The starting design was a 75-residue minibinder directed at uridylate kinase from Thermoplasmata.

Target sequence: MKKIVISLGGSILVRGEDDSGYLRALRELLTSFPGEYRFIIITGGGPTAREYIAHGRDLGSDEATLDWIGIAASRLNAWLVISAIGPSCYPRPAEDIEEALSASSSFRFVVGGGTHPGHTTDTVSALIAERWKASAFLNLTAVPGAFTDDPTVNEEATRIDRMTSSRLLKLVSGTDKGAGSHSVMDPLAANILHRARLPTYILHGRDLGSVASCMRGEPFQGTVIEPDGG

Starting binder sequence: GREYNLFSEEDVDEIEEILQAAIEEEFPGAEVQGFYLQDDDRLYAYFTDADGRLWVAITDFNNLDDPQLFTVRLN

This is the structural model for those sequences.
């Protein structure tokens, strides 16, 4: 059995450009793999979350309420993925880790969003991957990996093709003065993946060719995080 | 607000100093362990309190001049 946890950025799901076409292609890709491949997918809030959080701030909501708004948006995005996958998917967003793990024993696909305030969807995904004893953790995000500088403003920025989980943890925890990493993955998720020795892959979620190659263990456009924890 | 470059060591150090100061006001002896910016908007600052417990402080990245914190214990 090959257990794959996917953290799917909300900006990948809903970016205003062929979003339902992307989701159909994602379904086609994931269902094309042998039946021994099983998936738990956690969706982020993305632009929907950002828009509603901005309204909540304008109306005077505190940060706890804003975090709940983000969770609600992430679950709305999870419904879109469930709709795209269809009957082989657990028919509602899993609302906590226990529900996701329980559903995974009966459904090939389980989808969820955030669980409760204080946890990012990357952290939820990492906790699930640890508890489920996943074979791989895929972080599908809006950039094709971790970079040496901001690739949106520096054309000479280069992708870091490979690093250890201990190096990633040092970068996101501020103890290593290397590449900018504070938006690549939250430190709690990085710590969980490191201690669980989980093979981790960071890649652009709309590059489905790379997603396929990554799942097959073939070269792809992204960053490989090699586990060295313990 | 001020624009920060998270690839800049100086800008990251400045953000961590702001977070450390704000968190320490509510949690004397706390130590910031790192932070994560979600969607250019929500900033998650991870810290240990004086007893070694792990927490997250959540704040508006776009108002670091007067940070308002929501804190959640993680363990």
């Amino acid at each position: 059995m090959k257990k794959i946890v996917i953290s799917l950025g909300g900006s990948i799901l809903v970016r205003g450009e062929d979003d339902s076409g992307y989701l159909r292609a994602l379904r086609e890709l994931l269902t094309s793999f042998p039946g021994e491949y099983r998936f738990i997918i956690i969706t982020g809030g993305g632009p929907t979350a950002r828009e509603y959080i901005a309204h909540g701030r304008d109306l005077g909501s505190d940060e706890a309420t804003l975090d709940w708004i983000g969770i609600a948006a992430s679950r709305l995005n999870a419904w879109l993925v469930i709709s795209a996958i269809g009957p082989s998917c657990y028919p509602r967003p899993a609302e906590d880790i226990e529900e996701a793990l329980s559903a995974s024993s009966s459904f090939r696909f389980v989808v969820g969003g955030g669980t409760h305030p204080g946890h990012t969807t990357d952290t939820v995904s990492a906790l699930i991957a640890e508890r489920w004893k996943a074979s791989a953790f895929l972080n599908l995000t809006a950039v094709p990996g971790a970079f040496t500088d901001d690739p949106t403003v520096n054309e000479e920025a280069t992708r870091i093709d490979r690093m250890t989980s201990s190096r990633l943890l040092k970068l996101v925890s501020g103890t290593d003065k290397g590449a900018g990493s504070h938006s690549v993955m939250d430190p709690l998720a990085a710590n969980i993946l490191h201690r669980a020795r989980l093979p981790t892959y960071i890649l652009h979620g709309r590059d489905l060719g790379s997603v396929a190659s990554c799942m097959r263990g073939e070269p792809f456009q992204g960053t490989v995080i090699e586990p060295d924890g313990g | 607000g001020r624009e920060y470059n998270l690839f800049s060591e100086e800008d990251v150090d400045e953000i961590e100093e702001i977070l450390q100061a704000a968190i320490e006001e509510e949690f004397p002896g706390a130590e910031v362990q790192g932070f994560y910016l979600q969607d250019d908007d929500r900033l998650y600052a991870y810290f240990t309190d004086a007893d070694g417990r792990l927490w997250v402080a959540i704040t508006d990245f776009n108002n670091l001049d007067d940070p308002q914190l929501f804190t959640v214990r993680l363990n």

The binder met the target mainly through its strands. Its Arg42, Tyr44, Asp60 and Phe70 faced the helical region around target Arg57, Glu63 and Asp67, while its Phe35, Tyr36 and Tyr46 lay along target His182 to Leu188. Binder Phe7, in a loop, rested on target Thr148 to Asp150 and Gly180. All structures and binding effects described here were computed, and none was measured in a laboratory. Each round mutated the template, meaning the best design so far.

## Round 1: Helix and strands

E9N/R42H/F70M/V72F ranked lower than the starting design and was discarded. Binder Arg42, on strand 2, had formed salt bridges with target Glu63 and Asp67. The shorter, mostly uncharged histidine made neither, though it hydrogen-bonded to Glu63. On strand 4, Met70 gave up target Ala64 and Pro117, which Phe72 now covered, and helical Asn9 stayed against target Lys177. The lost salt bridges were a plausible cause, but no mutation was tested alone.

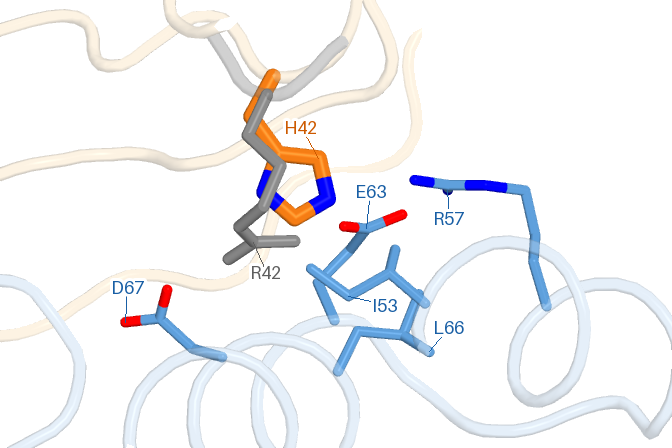
R42H near target Ile53, Glu63 and Asp67, with the old side chain gray, the new one orange and target residues blue. Here and below, any dashes link polar atoms that lie close in one sampled model; the description keeps to bonds found in a majority of the models.

## Round 2: Position 56

V56Q was predicted to be neutral, so the template stayed. On strand 3, glutamine preserved valine's packing against target Gly118 and added a hydrogen bond to its backbone. A polar group must shed water to form such a bond, which may have cancelled the gain.

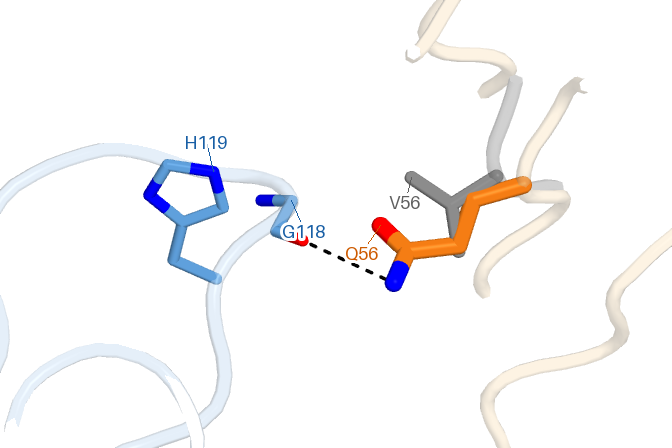
V56Q beside target Gly118 and His119.

## Round 3: Positions 7 and 34

F7W/G34S ranked higher and became the template. The larger ring of binder Trp7 spread across the target loops, leaving Thr148 but reaching Phe147, Pro151 and Ala179. On strand 1, Ser34 settled against target Ser173, which glycine had only grazed. Broader packing probably helped, although the credit could not be divided between the two.

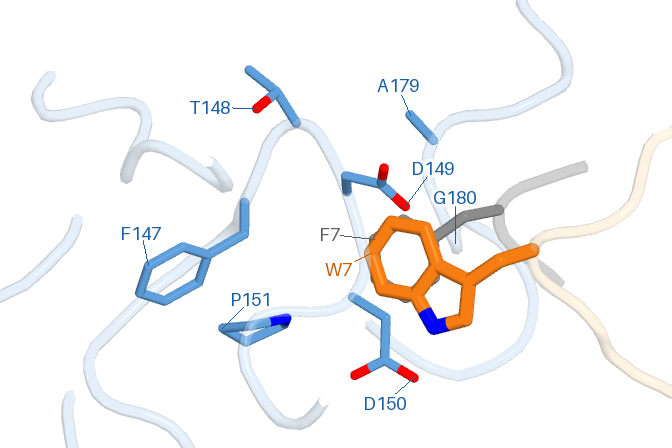
F7W among target Phe147 to Pro151, Ala179 and Gly180.

## Round 4: Across the strands

Q33S/D41T/Y44T/V72Y was predicted to be strongly deleterious and was dropped. Binder Tyr44, on strand 2, had hydrogen-bonded to target Asp67 and leaned on Thr120, whereas the small threonine reached neither. Binder Thr41 made a hydrogen bond to target Arg57 in place of a salt bridge. Binder Ser33 remained marginal, and Tyr72 added contact with target Pro117. The losses on strand 2 likely outweighed that addition.

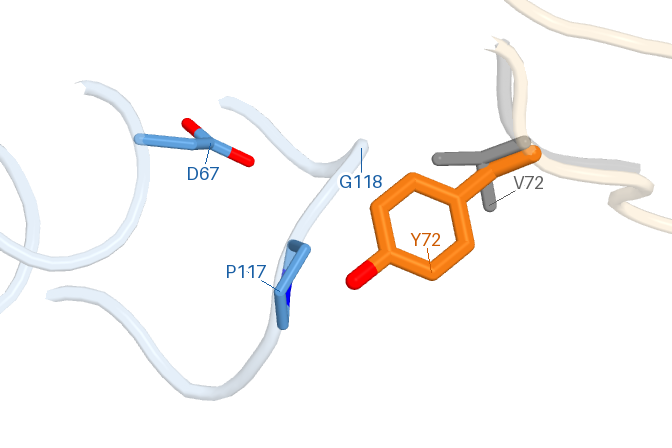
V72Y with target Asp67, Pro117 and Gly118.

## Round 5: Strands 2 and 4

The D41R/R42K/Y44L/F70H variant was expected to be a weaker binder and was not kept. Binder Arg41 put a positive charge beside target Arg57, where aspartate had offered a complementary one. Binder Lys42 paired with target Asp67 but let go of Glu63 and Ile53. Binder Leu44 only brushed target Thr120, and His70 lost target Pro117. Both repulsion and thinner packing could have contributed.

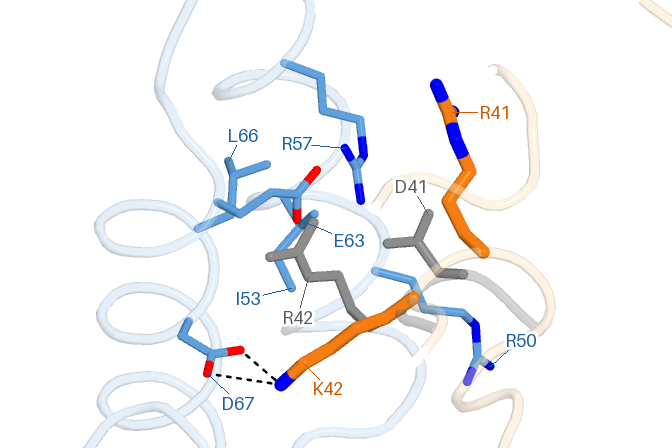
R42K and D41R near target Arg57, Glu63 and Asp67.

## Round 6: Position 12

V12N ranked about level with the template, which was retained. Asparagine on the binder's helix lay against target His182 just as valine had, suggesting that this contact did not require a hydrophobic side chain.

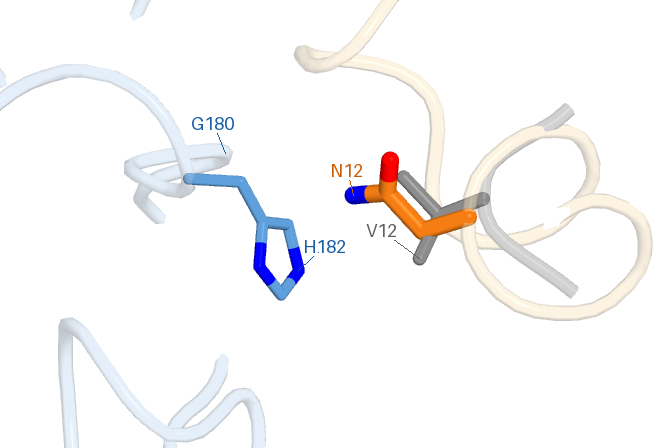
V12N next to target Gly180 and His182.

## Round 7: Position 68

Q68R left predicted binding essentially unchanged and was not adopted. Both side chains in this binder loop merely skimmed target Glu63. Placing an opposite charge nearby was not enough to produce a salt bridge.

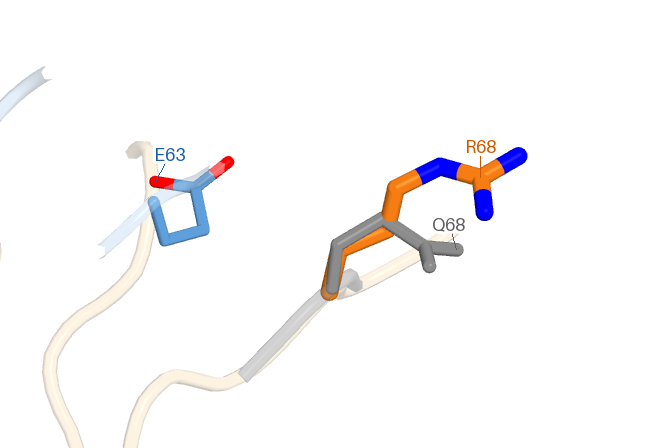
Q68R and target Glu63.

## Round 8: Position 39

With D39E, the binder was predicted to bind more tightly, and the mutation was carried forward. In the loop between strands 1 and 2, aspartate had hydrogen-bonded to the backbone of target Gly46. Glutamate, one carbon longer, reached target Ser11 instead, while its own backbone kept a bond to target Arg50.

Its neighbors adjusted too. Binder Asp40 gained packing against target Arg50 and Ile53, and binder Asp41 moved its salt bridge from target Arg57 to Arg50. As the only mutation, D39E earned the credit, probably because its extra reach suited this glycine-rich pocket.

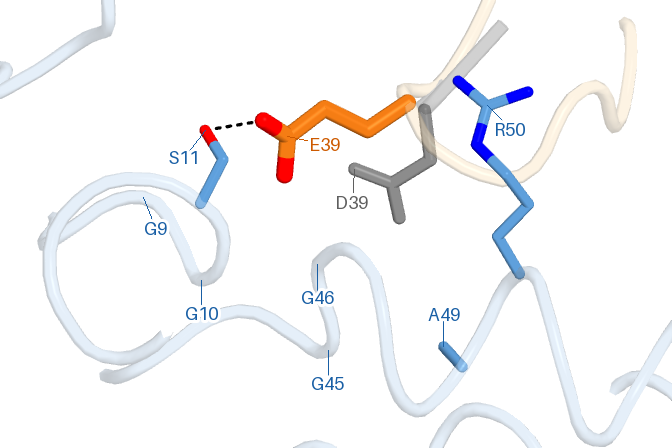
D39E among target Gly9 to Ser11, Gly46 and Arg50.

## Round 9: In and around strand 1

L6S/Q33P/F35Y/D41S ranked far lower, leaving the template in place. Binder Phe35 had held target His182 through packing and a backbone hydrogen bond, and Tyr35 lost both here. Binder Ser41 forfeited the salt bridge to target Arg50, while Ser6 and Pro33 made no lasting contact. Proline lacks a backbone amide hydrogen and may have distorted strand 1, but its effect was not isolated.

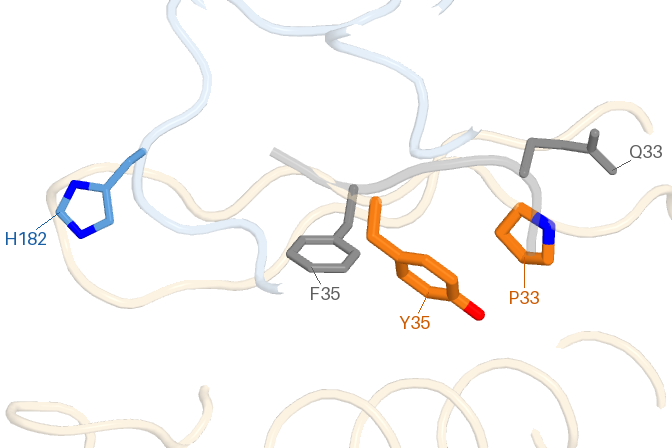
F35Y and Q33P with target His182.

## Round 10: Positions 8, 9, 38 and 44

S8D/E9Q/Q38N/Y44F was predicted to be beneficial and gave the next template. Binder Gln9 hydrogen-bonded to the backbone of target Ala179, whereas Asp8 and Asn38 made little or no contact. Binder Phe44 lost the bond to target Asp67 but kept its ring against Thr120, so the hydroxyl appeared dispensable. Elsewhere, binder Tyr36 gained a hydrogen bond to target Asp122. The improvement could be assigned only to the whole set.

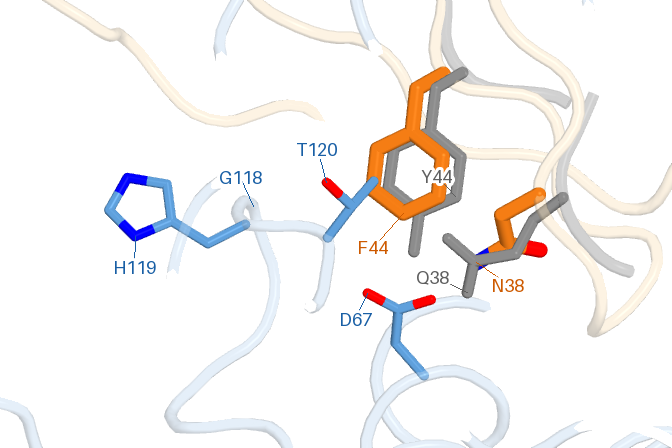
Y44F and Q38N near target Asp67 and Gly118 to Thr120.

## Round 11: Loops and middle strands

Much weaker binding was predicted for D40Y/F44H/T59S/N63D, which was set aside. Binder Tyr40 extended its loop's contacts to target Gly45, Arg50 and Ile53, yet binder His44 came away from target Thr120. The mutations at 59 and 63 lay at the fringe, and binder Trp7 lost several of its partners. As in rounds 4 and 5, removing the benzene ring at position 44 accompanied a decline, hinting that its packing mattered.

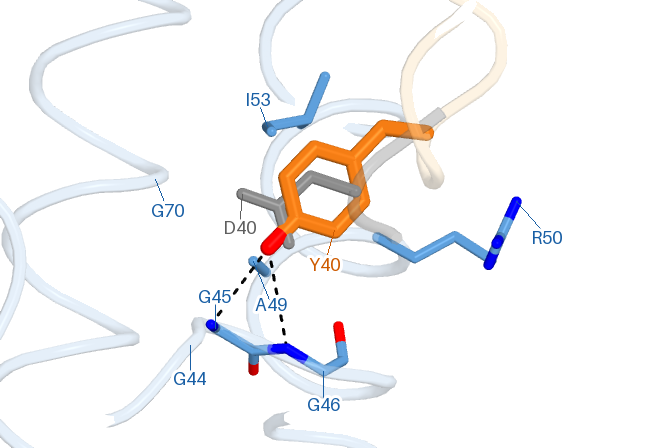
D40Y beside target Gly45, Gly46, Ala49, Arg50 and Ile53.

## Round 12: Position 35

On its own, F35Y was predicted to be neutral and was not taken up. Tyrosine kept both the packing and the backbone hydrogen bond with target His182. The large drop in round 9 therefore probably arose from the other mutations or from their combination with this one.

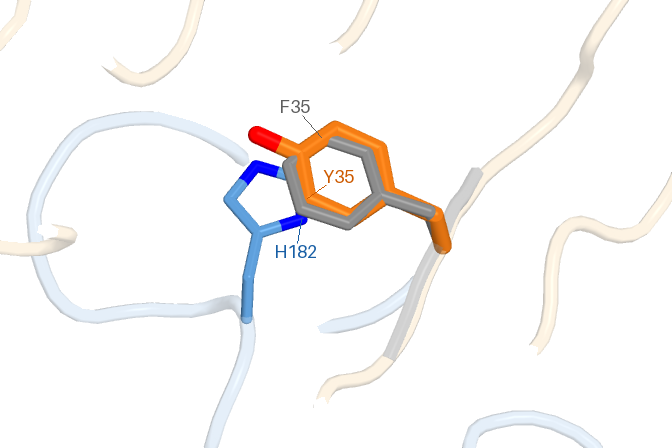
F35Y next to target His182.

## Round 13: Positions 39, 58, 62 and 63

E39Q/I58Y/N62Q/N63S was expected to yield a much weaker binder and was rejected. In the template, binder Glu39 hydrogen-bonded to the backbones of target Gly10, Ser11 and Gly45. Glutamine lost those bonds, though it still bonded to target Ser11's side chain and added Thr141. A carboxylate suits a cluster of backbone amides better than a neutral amide does, which may explain the result. Binder Tyr58 gained a hydrogen bond to target Asp67 without rescuing the set, and positions 62 and 63 stayed peripheral.

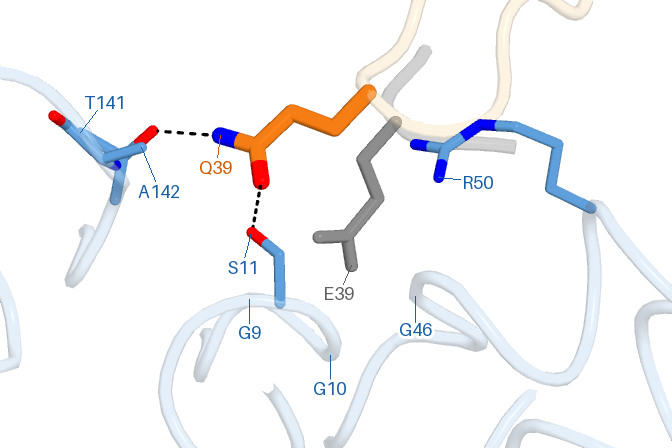
E39Q among target Gly9 to Ser11, Arg50 and Thr141.

## Round 14: Positions 42 and 70

R42E/F70T ranked far below the template and went no further. Binder Glu42 lost arginine's salt bridges and its packing against target Ile53 and Leu66, and it placed a negative charge near target Asp67. Binder Thr70 exchanged aromatic packing for a hydrogen bond to the backbone of target Ala64. Charge reversal at this acidic patch was a likely cause, possibly compounded by the missing ring.

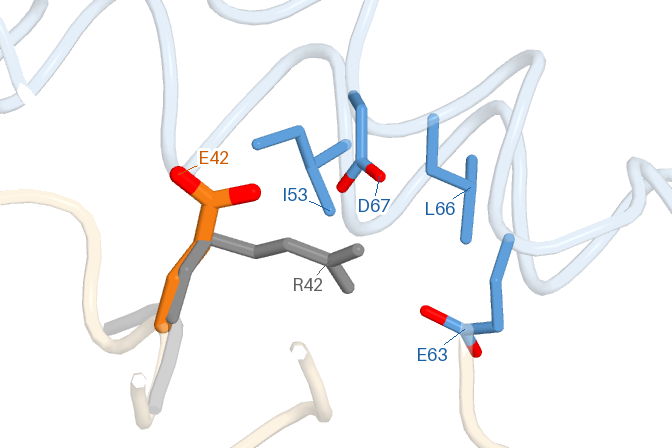
R42E with target Ile53, Glu63, Leu66 and Asp67.

## Round 15: Helix, strand 1 and loop

Q9M/F35Y/L37Y/E39F was predicted to be highly deleterious, and the template stood. Binder Phe39, whose ring offered backbone amides no comparable partner, lost glutamate's whole hydrogen-bond network. Binder Met9 traded its bond to target Ala179 for packing. Binder Tyr37 kept its backbone pairing with target His182 and added side-chain contact there, while Tyr35 largely withdrew. Together with rounds 8 and 13, this pointed to Glu39 as an anchor.

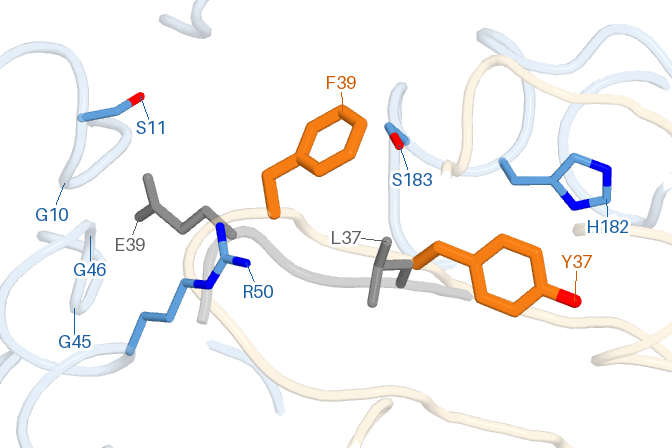
E39F and L37Y with target Ser11, Arg50, His182 and Ser183.

## The resulting design

The best design came from round 10 and carried F7W/S8D/E9Q/G34S/Q38N/D39E/Y44F. It ranked far higher than the start, and its interface was predicted with confidence.

Final binder sequence: GREYNLWDQEDVDEIEEILQAAIEEEFPGAEVQSFYLNEDDRLFAYFTDADGRLWVAITDFNNLDDPQLFTVRLN

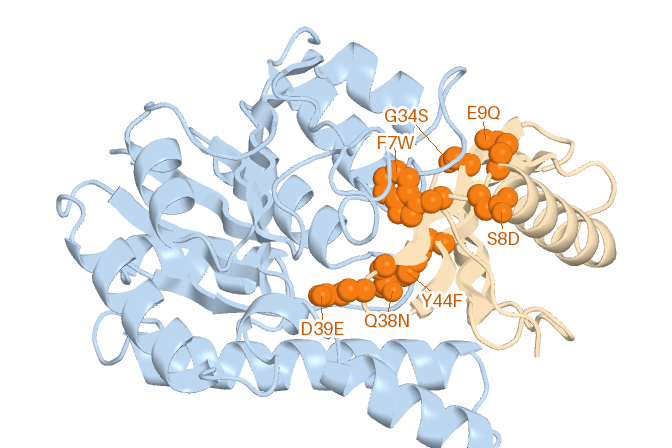
The final complex, with the target pale blue, the binder pale orange and side chains that differ from the start as orange spheres.

The predictions favored glutamate at binder position 39, reaching the backbone around target Gly10, Ser11 and Gly45. This was the only gain traced to a single mutation. On the evidence of combined mutations, they also favored arginine at 42 against target Glu63 and Asp67, a benzene ring at 44 over target Thr120, phenylalanine at 70 near target Pro117, and tryptophan at 7 along target Phe147 to Pro151. Binder Gln9 and Ser34 likewise arrived in favorable sets.

Binder positions 35 and 37 held target His182 through their backbones, with either phenylalanine or tyrosine accepted at 35. Binder Tyr36, Tyr46 and Asp60 also carried the modelled interface but were never varied, and the polar replacements at 12, 56 and 68 offered no predicted advantage. The predictions disfavored sets that removed the carboxylate at 39, replaced Asp41 or Arg42, gave up the benzene rings at 44 or 70, or put proline into strand 1.